# Shaping a nanobody against ribosomal protein uL24

Target, bacterial large ribosomal subunit protein uL24: MQKIRRGDMVVILRGKDRGKKGKVLEVDPKTGRAKVEGLNLVKKHRRRTSKNPRPTIDSIPAPIPLSALALVSRKDGKGTRVRIEEKKDEQGRVRKVRVSVRTGEVFE

Starting binder, a nanobody: QVQLVESGGGLVQAEGSLRLSCLVSGDIFNFFFMGWYRQAPGKQREFVARIFWDDKIEYADSVRGRFTISKDNSKKTLYLQMGSLQPEDTAVYYCRLNGNGDYWGQGTQVTVSS

Predicted complex (target, then binder):
């Protein structure tokens, strides 16, 4: 179970974007990296197409190591480490949830 | 850089209403939440209401049902509609924006007389 998932709000822990937040767009478990909306932007030359007849330069998010990301607590807006816990529902089914080690907050 | 300017405070009688505004200047990218906090004399600043990037809203229990937070993106303004005001709501009210930084306004005084 990955601690960082698509759709999570995360904060960057190091580098030029340290302290900035963004939504996770995708996670690549093979490389242990994620793309985060608006962060680690690099310039990319866009190829000529029928919809874009002139080359352009776009800013796109480049992958960021998962070790450089933390989930953001809704309670204080700061990054948090999480642990994986098992929870039973009323029907006795077990599911894994991410729980903040600092706030006890559950991330589903 | 981001600046926050609150307005709409003042003196109001108990059971009255006020609407606070917070004008946000600058570019706002990837904000996590915007909200209102208040500080009464001799007390710590306390949470009042906030709205998250995914439009979820939270209220402090003491104001739930009486206050309404909202925003108008075209006007870059955060609002707090305060109804059924009581003397214990007397405080300086601060606008906060948490995102790629943590920004606070200078505050606006709300005084509720009995």
């Amino acid at each position: 179970m990955q601690k960082i998932r698509r759709g999570d709000m995360v904060v960057i822990l190091r580098g030029k974007d340290r302290g900035k937040k963004g939504k996770v767009l995708e996670v690549d478990p093979k490389t242990g990296r994620a793309k985060v909306e608006g962060l680690n932007l690099v310039k990319k030359h866009r190829r000529r197409t029928s919809k874009n007849p002139r080359p352009t330069i776009d800013s796109i998010p480049a992958p960021i190591p998962l070790s450089a990301l933390a989930l953001v607590s809704r309670k204080d807006g700061k990054g948090t480490r999480v642990r994986i816990e098992e929870k039973k529902d009323e029907q006795g089914r077990v599911r894994k949830v991410r729980v903040s080690v600092r706030t006890g907050e559950v991330f589903e | 850089q981001v600046q926050l300017v609150e307005s709409g405070g003042g003196l109001v009688q108990a059971e009255g209403s006020l609407r606070l505004s917070c004008l946000v200047s600058g570019d706002i990218f990837n904000f996590f939440f915007m909200g209102w906090y208040r500080q009464a004399p001799g007390k710590q600043r306390e949470f009042v209401a906030r709205i998250f990037w995914d439009d979820k809203i939270e209220y402090a229990d003491s104001v739930r049902g009486r206050f309404t937070i909202s925003k108008d993106n075209s006007k870059k303004t955060l609002y707090l509609q305060m109804g059924s005001l009581q003397p214990e709501d007397t405080a300086v009210y601060y606008c906060r924006l948490n995102g790629n930084g943590d920004y606070w306004g200078q505050g606006t005084q709300v005084t509720v007389s009995s």

The site spans strands and loops of uL24. The binder starts with Phe32 (CDR1) against a patch including target Met9 and Val72. CDR2 surrounds target Arg74, while CDR3 hydrogen-bonds to target Lys21. Numbering runs sequentially along each chain, without an antibody scheme.

All structures and binding effects here are computed, not measured in a laboratory. Each candidate makes swaps in the baseline, the best binder so far.

## Candidate 1

Problem: Is Trp53→Tyr/Lys56→Ala a good or bad idea for binding?

Solution: A good idea; predicted affinity rises. In CDR2, Tyr53 keeps tryptophan's contact with target Met9 but loses target Arg74. Ala56 removes a positive charge near that arginine, possibly easing repulsion. Binder Phe33, Arg50 and Asn98 also gain contacts with the target's Lys75–Gly77 stretch. Neither swap can take sole credit, and both enter the baseline.

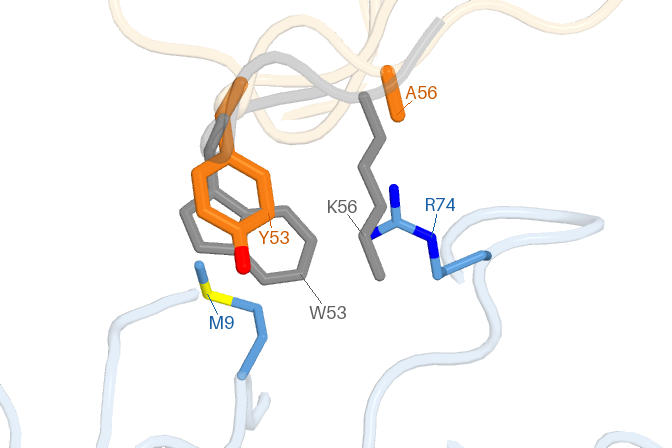
Trp53→Tyr/Lys56→Ala near target Met9 and Arg74, with old side chains gray, new ones orange and target residues blue. The close-ups each come from a single predicted structure, whose polar contacts are dashed; only those that persist from model to model count as bonds in the text.

## Candidate 2

Problem: Does Asn98→Trp/Asn100→Asp improve on the baseline?

Solution: No, it is a large predicted step backward, with no reliable placement on the target. Both CDR3 asparagines hydrogen-bond to target Lys21 in the baseline. Tryptophan may be too bulky, and aspartate lacks the amide's hydrogen-bond donor.

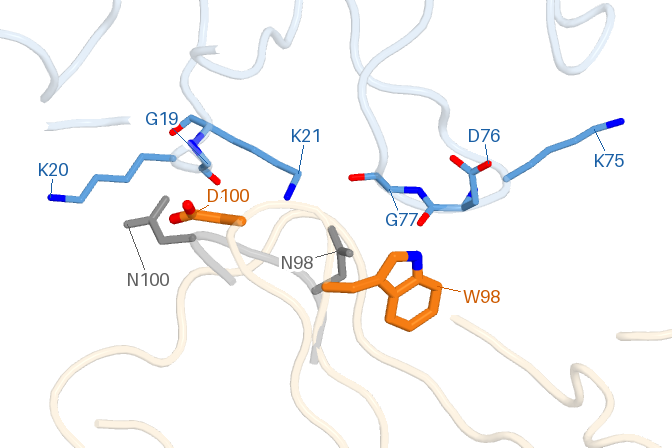
Asn98→Trp/Asn100→Asp laid onto the baseline pose, near target Lys20, Lys21 and Gly77.

## Candidate 3

Problem: Does Phe33→Leu/Gly99→Ser enhance binding?

Solution: No, predicted binding falls sharply, and the pose becomes uncertain. Baseline Phe33 rests against target Asp76, and Gly99 bonds through its backbone to target Lys21. That stretch of CDR3 may need glycine's flexibility.

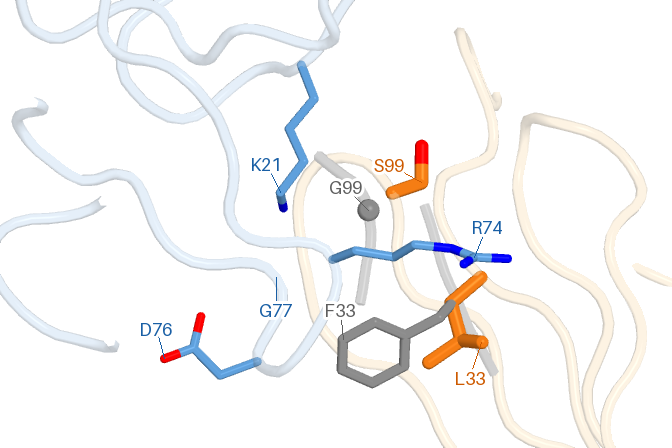
Phe33→Leu/Gly99→Ser near target Lys21 and Asp76.

## Candidate 4

Problem: Is Tyr53→Gln/Asp54→Tyr a gain or a loss?

Solution: Seemingly a heavy loss, with no dependable complex predicted. The swaps remove both the ring against target Met9 and the charge that forms a salt bridge with target Arg74. Either could matter.

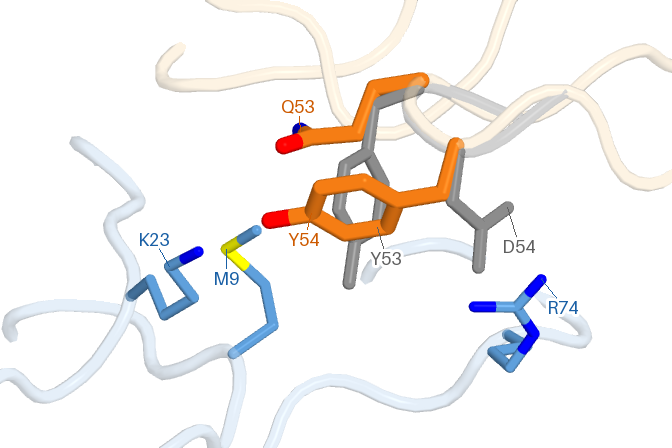
Tyr53→Gln/Asp54→Tyr laid onto the baseline pose, near target Met9 and Arg74.

## Candidate 5

Problem: With Phe33→Leu/Arg50→Ser/Asn98→Gln, is the complex more or less stable?

Solution: Far less stable in the prediction, which settles on no clear pose. Serine is probably too short for Arg50's bond to the backbone of target Lys75. The swaps also alter the partners of target Asp76 and Lys21, so the cause is unresolved.

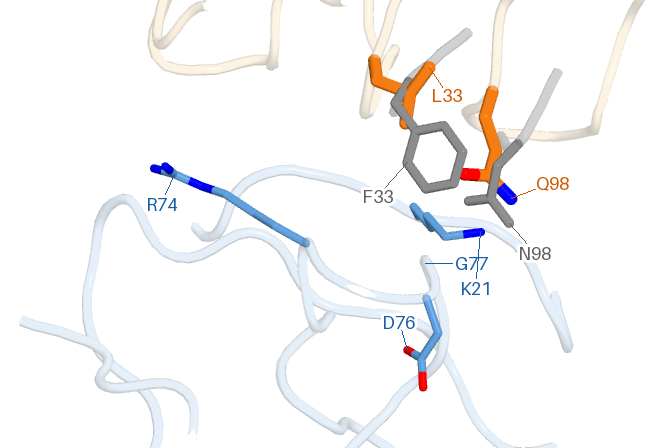
Phe33→Leu and Asn98→Gln near target Lys21, Asp76 and Gly77.

## Candidate 6

Problem: Phe52→Leu/Asn98→Gly/Gly99→Lys: good idea or bad?

Solution: Bad; predicted binding drops steeply and the placement is unreliable. Leucine lacks the flat face that Phe52 offers target Arg74. Gly98 has no side chain to bond with target Lys21, and Lys99 may repel that lysine.

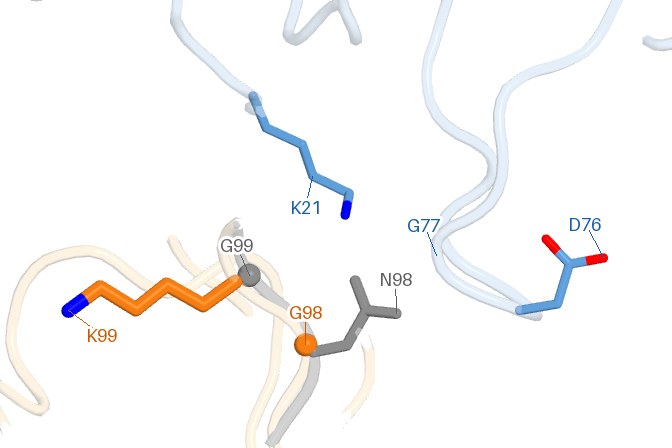
Asn98→Gly and Gly99→Lys laid onto the baseline pose, near target Lys21 and Gly77.

## Candidate 7

Problem: Is Phe33→Arg/Phe52→Asp/Asn98→Leu an improvement?

Solution: No, it is predicted to be far worse, without a trustworthy pose. Arg33 and Asp52 could in principle pair with target Asp76 and Arg74. But both replace packed rings, and Leu98's side chain cannot hydrogen-bond to target Lys21.

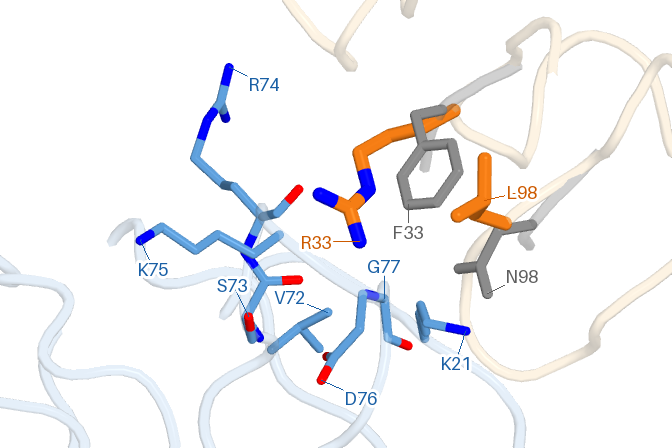
Phe33→Arg and Asn98→Leu laid onto the baseline pose, near target Lys21, Arg74 and Asp76.

## Candidate 8

Problem: Does Phe29→Val/Phe33→Tyr/Tyr53→Trp enhance binding?

Solution: Yes, predicted binding improves. The binder shifts, and the restored Trp53 lies against target Met9, Lys23 and Arg74 while hydrogen-bonding to the backbone of target Gly7. Its larger ring and NH group plausibly suit this pose.

In CDR1, Val29 grazes target Glu37 and Gly38, where phenylalanine had no steady contact, and Tyr33 leaves target Asp76. Binder Asn30 gains a bond to the backbone of target Glu37, while Arg50 and Asn98 lose their bonds to target Lys75 and Lys21. All three swaps join the baseline, their separate effects unknown.

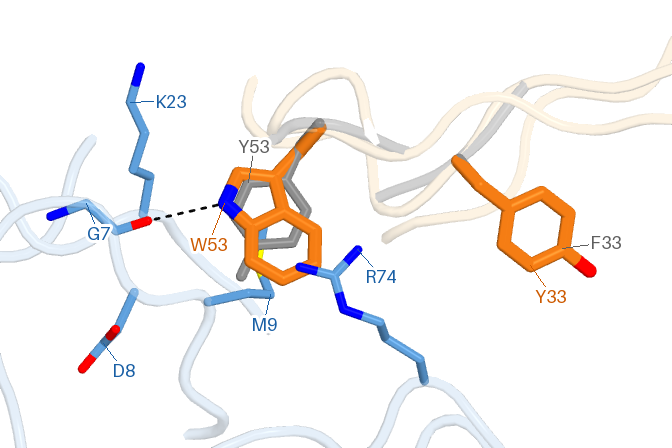
Phe33→Tyr and Tyr53→Trp near target Gly7, Met9, Lys23 and Arg74, with the old binder laid onto the new pose.

## Candidate 9

Problem: Would you call Phe52→Leu/Ala56→Gly/Asn100→His a gain or a loss?

Solution: A large predicted loss, leaving the pose in doubt. Ala56 only brushes target Arg74, so likelier causes are losing Phe52's ring against that arginine or disturbing Asn100's bond to the backbone of target Lys21.

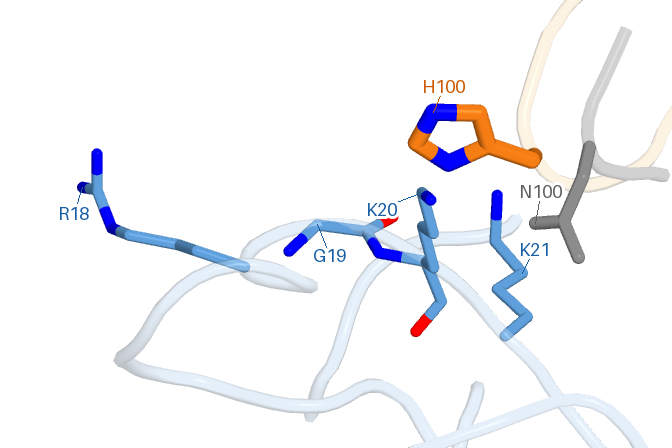
Asn100→His near target Lys20 and Lys21.

## Candidate 10

Problem: Does Phe31→Gly/Phe52→Leu/Ala56→Val make the complex more or less stable?

Solution: Much less stable, by prediction, with no convincing arrangement. Baseline Phe31 and Ala56 hardly reach target Met9 and Arg74, respectively. Suspicion again falls on Leu52, though Gly31 could also loosen CDR1.

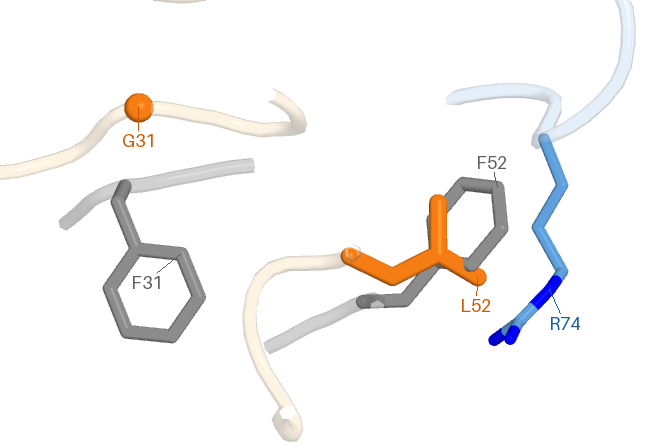
Phe31→Gly and Phe52→Leu near target Arg74.

## Candidate 11

Problem: Is Val29→Lys/Phe52→Tyr a good idea?

Solution: No; predicted binding drops. Tyr52 still lies against target Arg74, as phenylalanine does. Lys29, like valine, only skims target Glu37, forming no salt bridge. These similar contacts do not explain the decline.

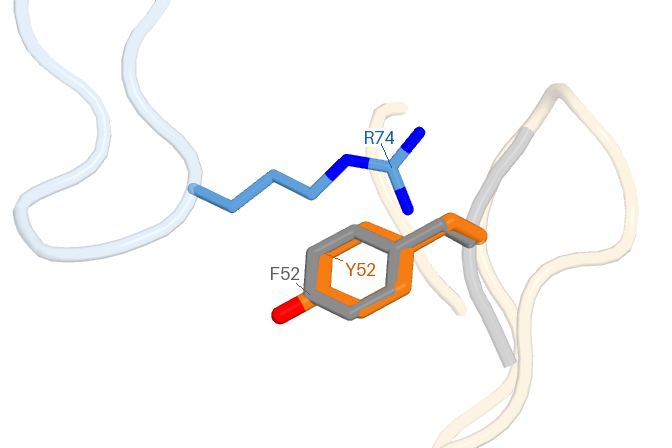
Phe52→Tyr beside target Arg74.

## Candidate 12

Problem: Does Ile28→Val/Phe32→Leu/Ala56→Lys improve on the baseline?

Solution: Yes, it is a predicted improvement. Leu32 keeps target Val72 but gives up phenylalanine's contacts with target Met9 and Gly77. Position 28 has no steady contact either way. The smaller residues may let CDR1 settle, since binder Val29 now rests on target Glu37 and Asn30 on target Lys21.

Lys56 returns and packs against target Arg74 despite their like charges, so repulsion there is evidently tolerable in the model. The three swaps carry forward together.

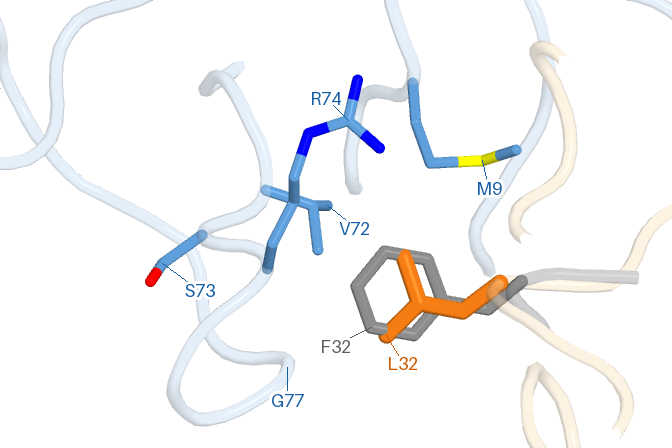
Phe32→Leu near target Met9, Val72 and Gly77.

## Candidate 13

Problem: Does Phe52→Gln/Asp54→Glu strengthen binding?

Solution: No, predicted binding is greatly reduced, and no firm pose emerges. Both positions engage target Arg74 in the baseline. Glutamine removes the ring, while glutamate keeps the charge but may misplace it with its longer reach.

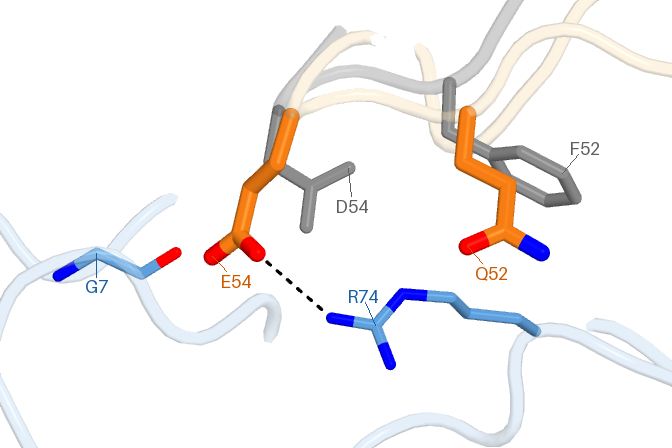
Phe52→Gln/Asp54→Glu near target Gly7 and Arg74.

## Candidate 14

Problem: Is Val29→Phe/Leu32→Phe/Met34→Leu a gain or a loss?

Solution: A loss, the prediction suggests. Phe29 adds contact with target Gly38, Phe32 spreads onto target Met9, Arg74 and Gly77, and position 34 stays clear of the interface. However, binder Asn30 loses its contact with target Lys21 and its bond to the backbone of target Lys23. The bulkier rings may displace it.

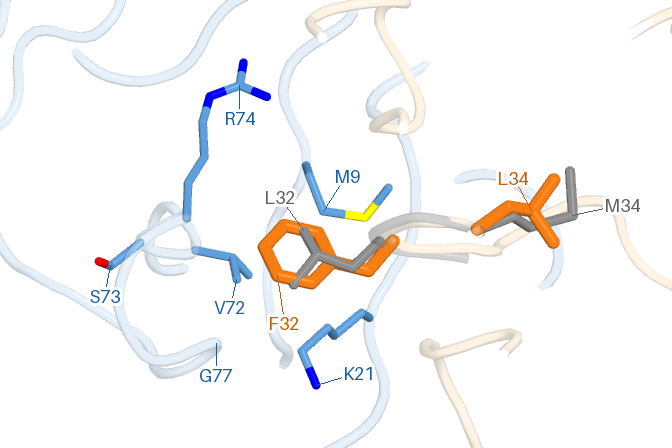
Leu32→Phe and Met34→Leu, with target Met9, Val72, Arg74 and Gly77.

## Candidate 15

Problem: Would Phe31→Leu/Arg50→Thr/Asp54→Glu stabilize the complex?

Solution: No, it is predicted to be far less stable, with an uncertain placement. Baseline Phe31 and Arg50 make only glancing contact with the target. Glu54 may upset the salt bridge to target Arg74, although the other swaps could affect loop shape.

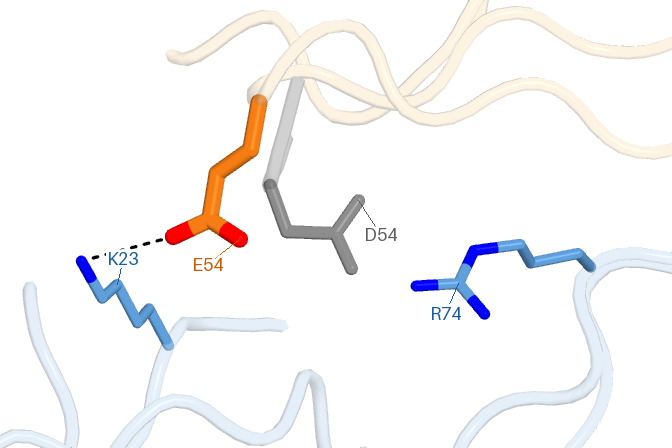
Asp54→Glu near target Lys23 and Arg74.

## Candidate 16

Problem: Good idea or bad: Phe52→Tyr/Gly99→His/Asn100→Ala?

Solution: Bad; predicted affinity falls a long way. Tyr52 stays against target Arg74, but His99 loses the bond to target Lys21, and Ala100 lets go of target Lys20 and Lys21. Losing CDR3's hold probably explains much of the drop.

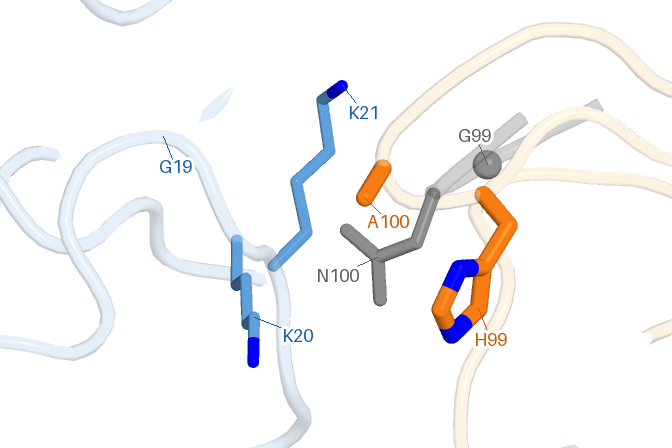
Gly99→His and Asn100→Ala near target Lys20 and Lys21.

## Candidate 17

Problem: Is Val29→Arg/Trp53→Tyr/Lys56→Asp better than the baseline?

Solution: No, it is a major predicted setback. Arg29 and Asp56 form new salt bridges with target Glu37 and Arg74. Yet Tyr53 retains only target Met9, losing tryptophan's bond to target Gly7 and its packing on target Asp8, Lys23 and Arg74. Surface charge pairs must compete with water and may not repay that loss.

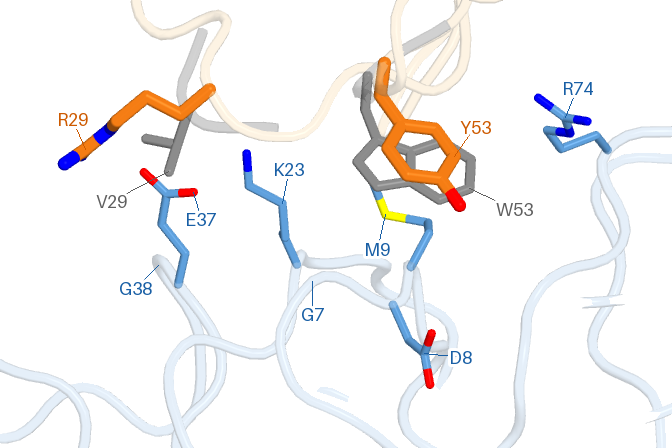
Val29→Arg and Trp53→Tyr near target Gly7, Met9, Glu37 and Arg74.

## The final design

Candidate 12 is the best overall, predicted to bind far better than the start, with a confidently modelled interface. Its net changes are Ile28→Val/Phe29→Val/Phe32→Leu/Phe33→Tyr, all in CDR1.

Final sequence: QVQLVESGGGLVQAEGSLRLSCLVSGDVVNFLYMGWYRQAPGKQREFVARIFWDDKIEYADSVRGRFTISKDNSKKTLYLQMGSLQPEDTAVYYCRLNGNGDYWGQGTQVTVSS

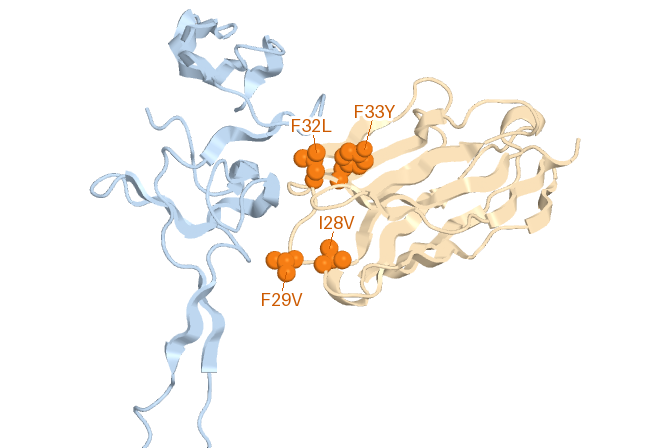
The final complex, with the target pale blue, the binder pale orange and side chains that differ from the start as orange spheres.

## What this target wants

Because swaps always come in groups, preferences at single positions are inferences.

In CDR2, the predictions favor surrounding target Arg74 with a phenylalanine ring at 52 and a short acid, aspartate, at 54, with lysine tolerated at 56. In the final pose they favor tryptophan at 53, covering target Met9 and bonding to the backbone of target Gly7.

In CDR1, they favor modest hydrophobic side chains, Val29 against target Glu37 and Leu32 against target Val72, with Asn30 bonding to the backbones of target Lys23 and Glu37. In CDR3, they favor flexible Gly99 and the amide of Asn100 holding target Lys21.

They disfavor replacing binder Phe52, lengthening Asp54, changing Gly99 or Asn100, returning bulky rings to 29 and 32, and trading Trp53's broad contact for extra salt bridges.